Q: What surface does this binder cover, and on which protein?

A: It covers a patch of loops, bordered by helices, on an HNH endonuclease signature motif containing protein from Romboutsia. Every structure and binding outcome discussed here is computed rather than measured.

Q: The target sequence is: MIIISLVSCNYCGKLHKRGTKCNSKPKVKRNKDYDKIYNSYRWQQLRDSVKKESMYFCQVCCRLEGIVVPNYSDEVHHVVPITEDISRAYDRDNLLPLCTMHHDEIHLNKLNSIKKIEEHFKINFKEENRFLK

The starting minibinder, of 88 residues, is: MSKLEKKLDELDKLLEKAVKSGDFKKYEKKVEKILEEIAKERGKDPLKALKRLEEINLKYAEKIGGSKLYRYLAKAVMQGRAVYKKAA

How do they meet?

A: The binder's third helix lies against target K52, M55 and Y56, while its fourth covers target F57 and the loop from V69 to Y72. Each design makes swaps in the baseline, meaning the best binder so far.

Q: After A74R in the fourth helix, how well does this binder bind?

A: Far less well, the predictions say. Binder A74 rests against target F57, and with arginine there is no reliable bound arrangement. A long, charged side chain probably cannot fit where a methyl group meets the ring. Alanine stays.

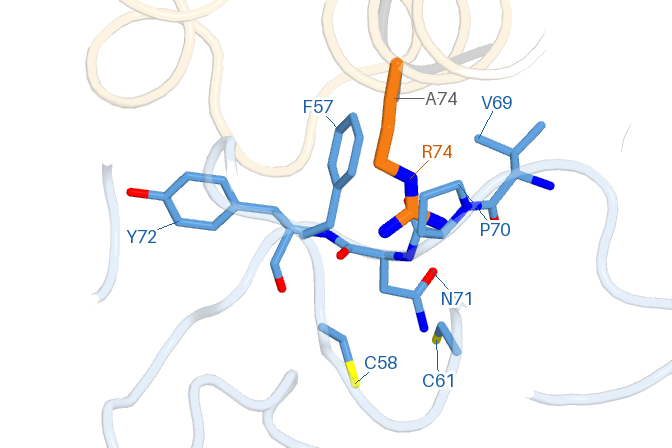
Binder swap A74R near target F57, V69 and P70, with the old side chain gray, the new one orange and target residues blue. These views use one predicted model apiece and draw its polar contacts as dashes; the text goes by what most predictions agree on, which may be fewer bonds.

Q: What does Y70F, in the same helix, do to affinity?

A: It raises predicted affinity greatly. Binder Y70 hydrogen-bonds to the backbone of target Y56 and lies against target F57, N71 and Y72. Phenylalanine gives up that bond and nestles among target Y56, F57 and Y72. Burying a hydroxyl among these rings may cost more than its hydrogen bond repays. Y70F enters the baseline.

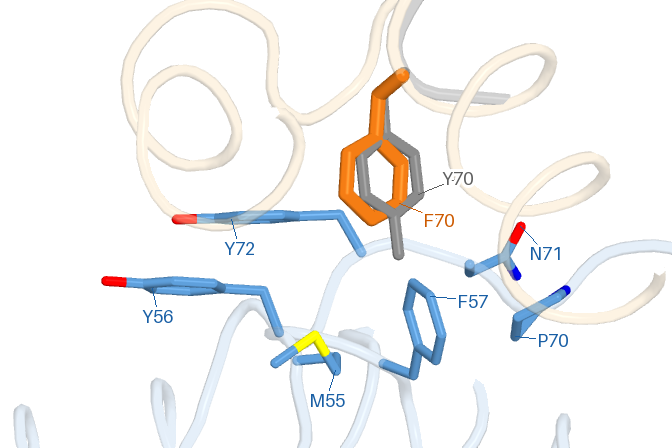
Binder swap Y70F beside target Y56, F57, N71 and Y72.

Q: Is binding preserved, improved or reduced following E37K in the second helix?

A: It is predicted to be preserved. Neither side chain makes lasting contact with the target, which likely explains why reversing the charge matters little. The baseline keeps E37.

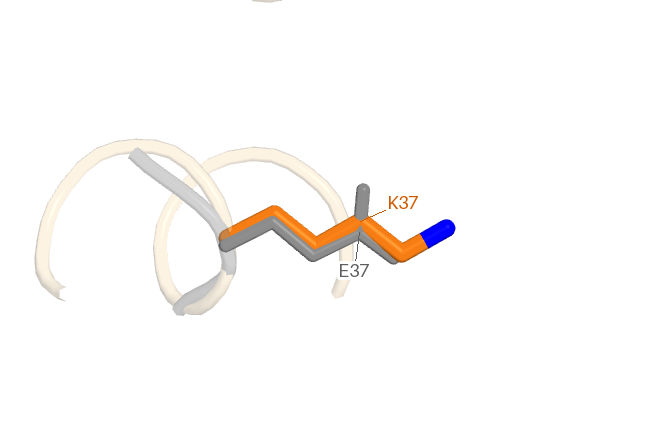
Binder swap E37K, with no target residue near enough to draw.

Q: How should A61Y, in the third helix, affect complex formation?

A: It is predicted to disfavour it strongly. Binder A61 sits against target Y56, and the tyrosine design has no convincing placement. The helix probably approaches too closely to admit another ring, so A61 remains.

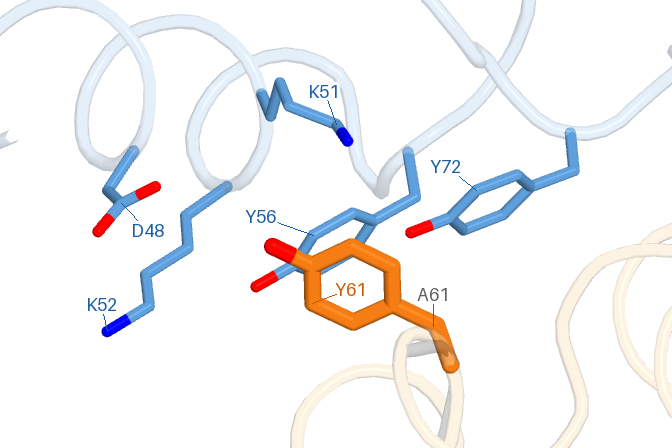
Binder swap A61Y near target K52, Y56 and Y72.

Q: After F70E with R81Q, both in the fourth helix, how well does it bind?

A: Much less well, by prediction, with no dependable pose. In the baseline, F70 meets target Y56, F57 and Y72, whereas binder R81 only grazes target M55, F57 and L132. A carboxylate among aromatic rings is the likelier problem, though the swaps are not separated. Neither is kept.

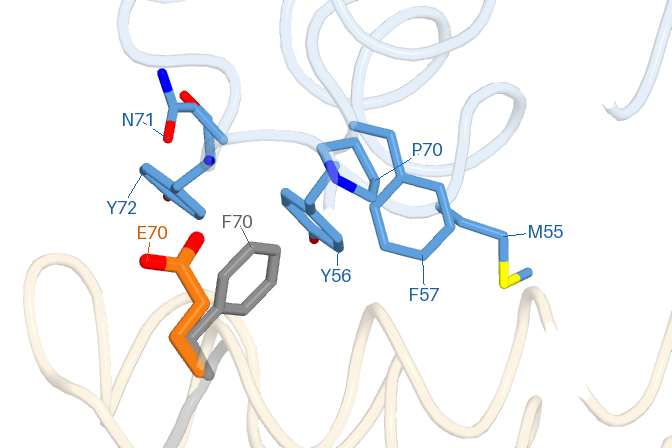
Binder swap F70E among target Y56, F57 and Y72.

Q: What does E62A in the third helix do to affinity?

A: It leaves predicted affinity about the same. Binder E62 leans on target Y56 and lies near target D48, another negative charge. Alanine removes that pairing and still touches Y56, so the repulsion seems to cost little. The baseline is unchanged.

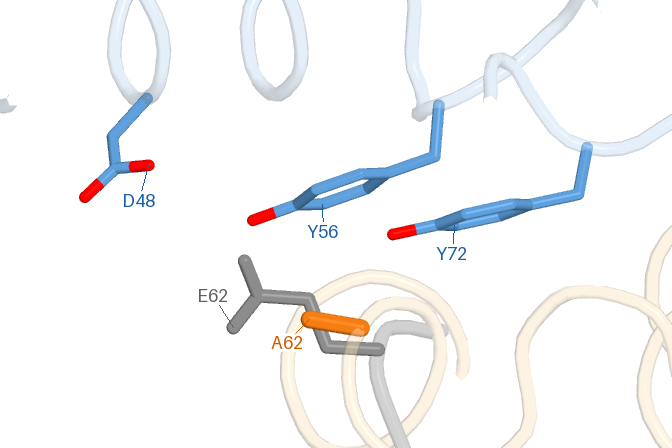
Binder swap E62A near target D48, Y56 and Y72.

Q: Is binding preserved, improved or reduced by L58Y with F70D?

A: Sharply reduced, in the predictions. Binder L58, in the third helix, spans target K52, M55 and Y56, and binder F70 occupies the aromatic cluster. The new design cannot be placed with confidence. Stripping water from aspartate is costly, and tyrosine may crowd its neighbours, so either could be responsible. Both are dropped.

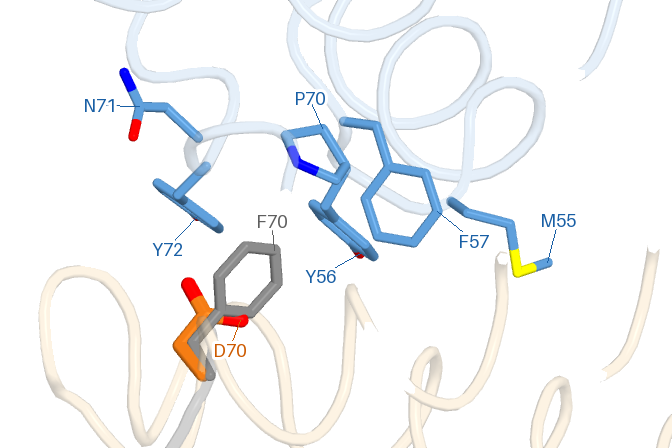
Binder swap F70D beside target Y56, F57 and Y72.

Q: What is the forecast for complex formation with E54L and R71L?

A: It is predicted to be heavily disfavoured, and no trustworthy pose emerges. Beforehand, binder E54 in the third helix touches target M55, while binder R71 in the fourth lies along target V69 and hydrogen-bonds to target N71. Leucine may suit these polar positions poorly, but the loss cannot be assigned to either swap. Neither carries forward.

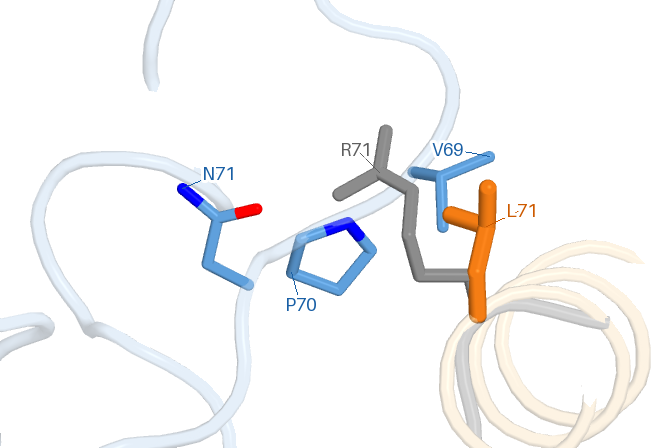
Binder swap R71L near target V69, P70 and N71.

Q: After E54Q with G65H, in the loop between those helices, how well does it bind?

A: It is expected to bind better. Binder Q54 keeps the contact with target M55, and H65 settles against target Y72, which glycine hardly reaches. Elsewhere, binder N57 gains target F57, binder F70 trades target Y56 for N71, and binder R71 loses its hydrogen bond to target N71. The added ring contact is a plausible cause, but the swaps share the credit. Both join the baseline.

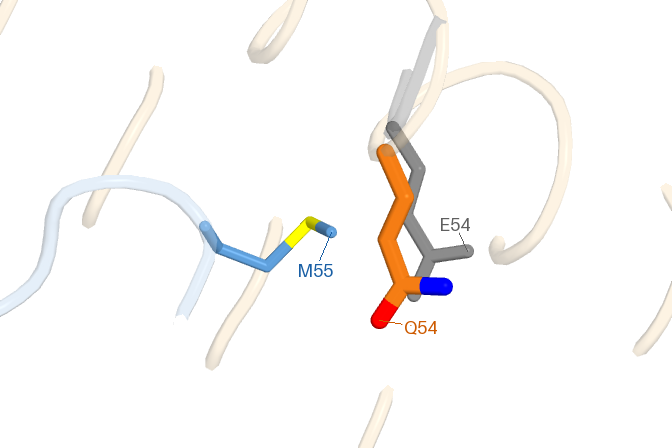
Binder swap E54Q beside target M55.

Q: What do A61F and R71S together do to affinity?

A: They cut predicted affinity severely, leaving no well-defined complex. In the baseline, A61 touches target Y56 and R71 touches target V69. Crowding at binder position 61 would agree with A61Y, although shortening the arginine may contribute too. The baseline stands.

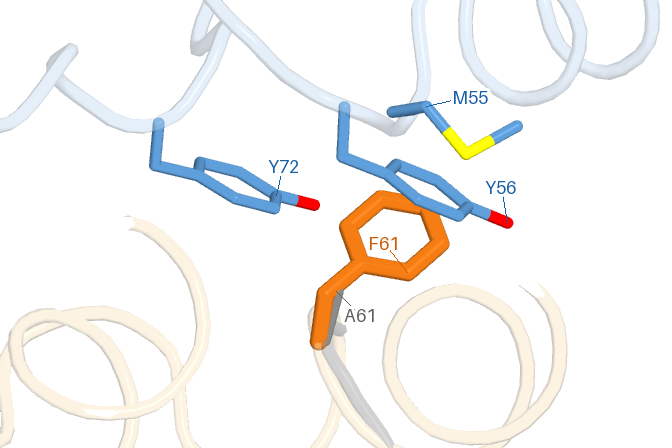
Binder swap A61F near target M55, Y56 and Y72.

Q: Is binding preserved, improved or reduced following F70M?

A: Greatly reduced, as modelled. Binder F70 now lies against target F57, N71 and Y72, and methionine yields no reliable placement. Being hydrophobic is apparently not enough here, and the site seems to prefer a flat, rigid, nonpolar ring. F70 stays.

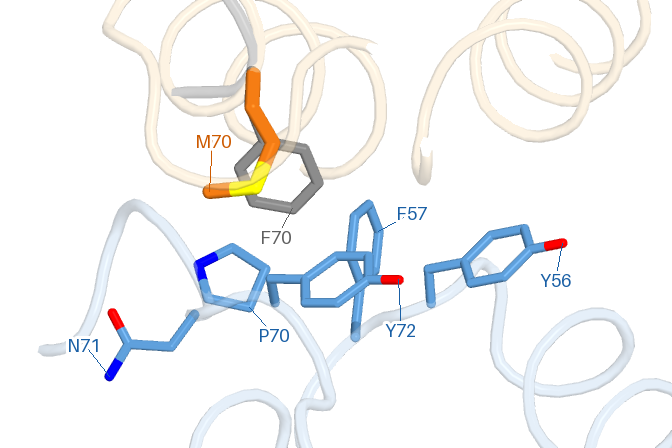
Binder swap F70M among target F57, N71 and Y72.

Q: How should H65M affect complex formation?

A: It is predicted to disfavour it strongly. Binder H65 rests on target Y72, while the methionine design finds no convincing pose. A compact, polar ring may suit that tyrosine better than a flexible chain does. The position appears sensitive, though this does not show that histidine alone brings the earlier gain. H65 is retained.

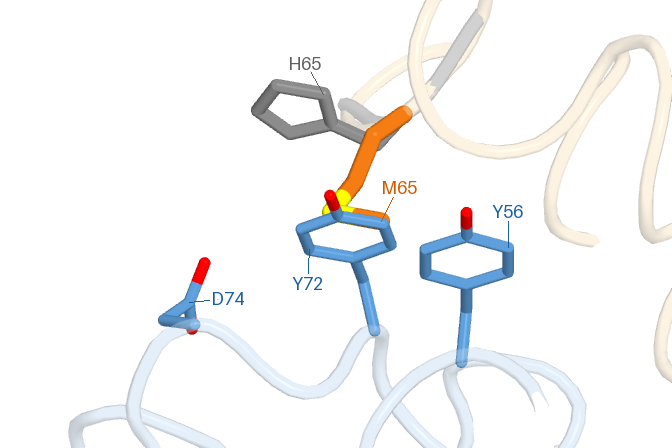
Binder swap H65M near target Y56, Y72 and D74.

Q: After L58K and E62K in the third helix, how well does it bind?

A: About as well as before, by prediction. Binder K58 keeps leucine's contacts with target K52 and M55 but loses Y56. Binder K62 still touches target Y56 and ends the like-charge pairing with target D48. Lysine's hydrocarbon stem may supply enough packing, or a gain may cancel a loss. Neither is adopted.

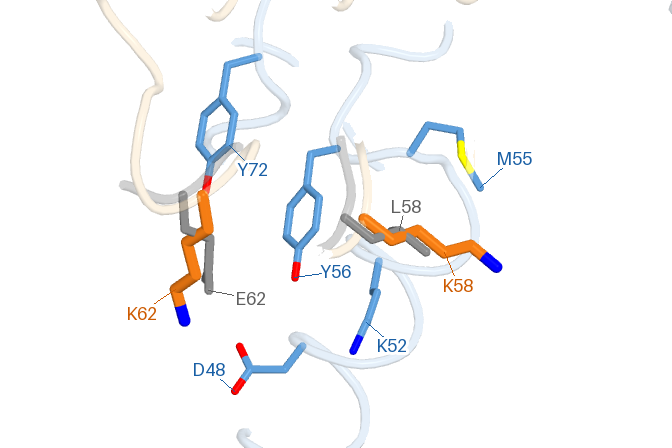
Binder swaps L58K and E62K near target D48, K52, M55 and Y56.

Q: What do V83I and K86R, toward the end of the fourth helix, do to affinity?

A: They leave computed affinity essentially alone. Neither position holds a steady contact with the target before or after, and both swaps conserve the side chain's character. The baseline does not change.

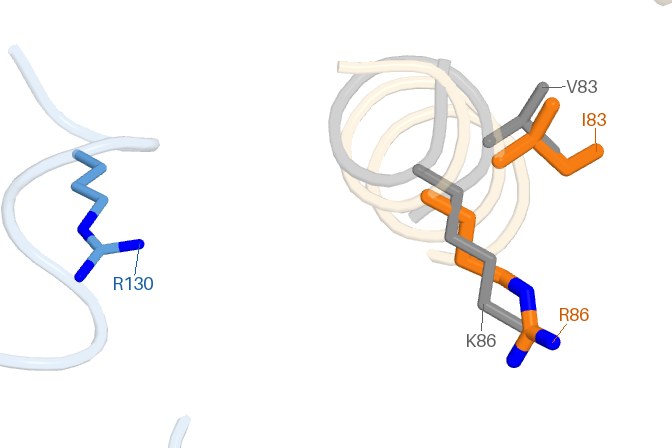
Binder swaps V83I and K86R, shown with target R130.

Q: And is binding preserved, improved or reduced when V83I comes with K86A?

A: It is predicted to be preserved. These positions again have no lasting partner on the target, so even the lysine's charge appears dispensable. This pair is also left out.

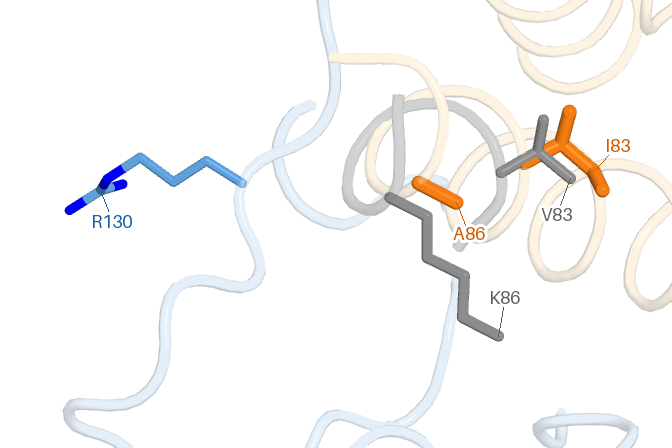
Binder swaps V83I and K86A, shown with target R130.

Q: What is the forecast for complex formation with M78L in the fourth helix?

A: It is predicted to be strongly disfavoured. Binder M78 reaches among target F57, C62, P70 and F131. Leucine keeps the others but misses C62, and binder E62 also ceases to lie near target D48. Methionine's slender, unbranched chain probably fills a recess that leucine cannot, although the contact change looks modest for so large an effect. M78 remains.

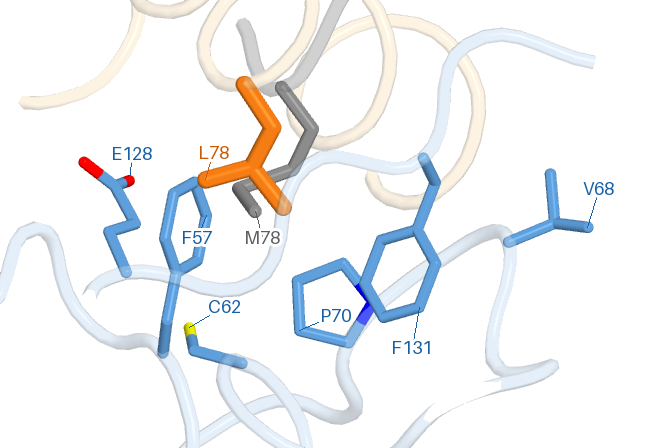
Binder swap M78L among target F57, C62, P70 and F131.

Q: After M78K, how well does it bind?

A: It is expected to bind far less well. Lysine leaves methionine's partners and merely brushes target N71. The binder shifts, bringing its Q54 against target F131 and its E62 away from target D48. Lysine has the length, but its charge is presumably unwelcome in this nonpolar recess. The baseline keeps methionine.

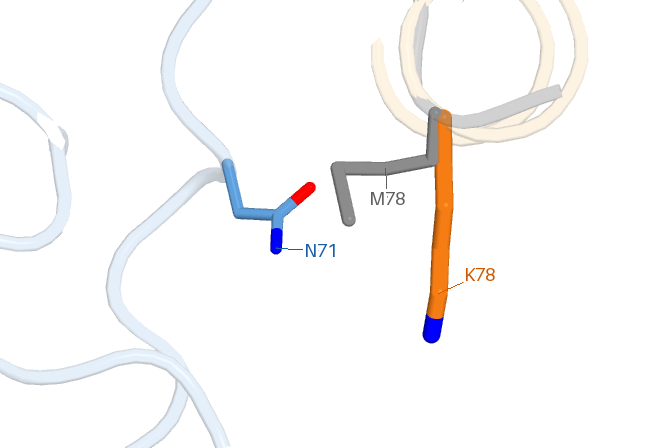
Binder swap M78K, shown with target N71.

Q: What does K85Y, near the end of that helix, do to affinity?

A: It leaves predicted affinity much as it is. Binder K85 only skims target E128 and R130, and tyrosine skims just E128. Binder M78 also loses its contact with target F131, at no evident cost. Position 85 seems too peripheral for a ring to help, and K85 stays.

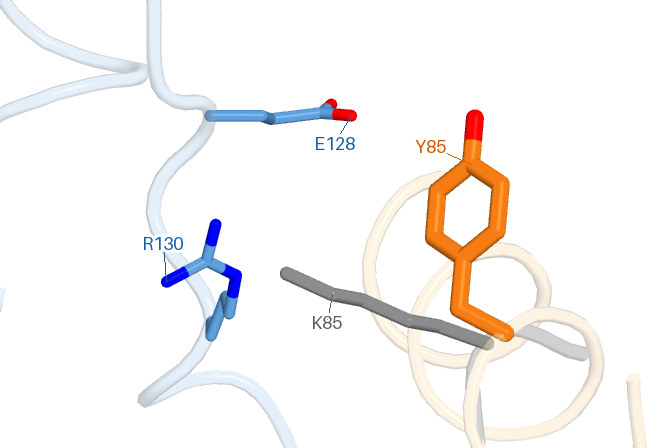
Binder swap K85Y near target E128 and R130.

Q: Is binding preserved, improved or reduced by K75Y with R81N, both in the fourth helix?

A: Reduced, according to the predictions. Binder Y75 lies on target V68 and V69, as lysine does. Binder R81 hardly reaches target M55, whereas N81 hydrogen-bonds to the backbone of target R130 and meets target F131. These contacts do not explain the decline, and neither swap can be singled out. Both are discarded.

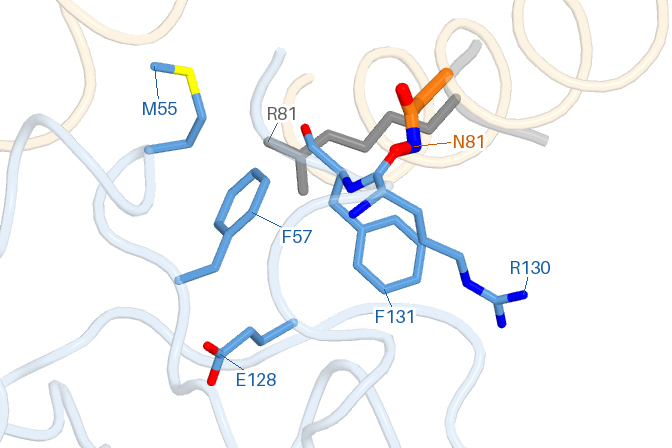
Binder swap R81N near target M55, R130 and F131.

Q: Which design comes out best overall?

A: The one carrying E54Q, G65H and Y70F, which has a confidently modelled interface and is predicted to bind far better than the start. Its sequence is: MSKLEKKLDELDKLLEKAVKSGDFKKYEKKVEKILEEIAKERGKDPLKALKRLQEINLKYAEKIHGSKLFRYLAKAVMQGRAVYKKAA

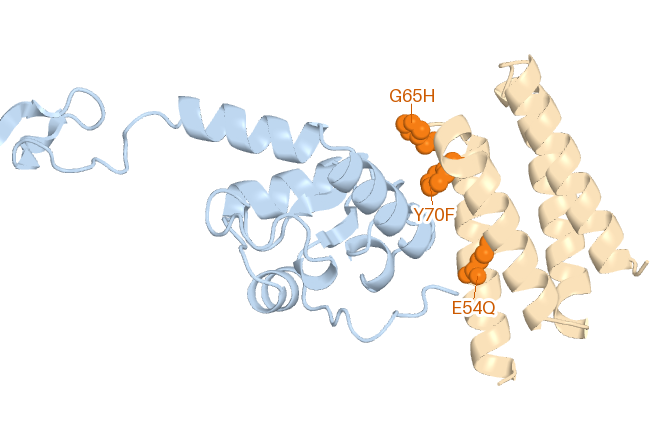
The whole final complex, with the target pale blue, the binder pale orange and the side chains from E54Q, G65H and Y70F as orange spheres.

Q: What does this target want from a binder?

A: The predictions favour closely fitted nonpolar packing around target Y56, F57 and Y72. On the binder, that means phenylalanine at 70, methionine at 78 reaching toward target C62, and small side chains at 61 and 74. Histidine at 65 with glutamine at 54 is favoured as a pair. Binder N57, hydrogen-bonded to the backbone of target M55, and binder V77, against target F57, support the interface but are never varied.

They disfavour bulk at binder positions 61 and 74, methionine at 65 or 70, and leucine or lysine at 78. Acids at 70, replacements for R71, and K75Y with R81N also fare poorly, though they appear only in paired swaps. Binder positions 37, 58, 62, 83, 85 and 86 tolerate some change without predicted gain. Throughout, the shape of the packed side chains appears to matter more than an extra hydrogen bond.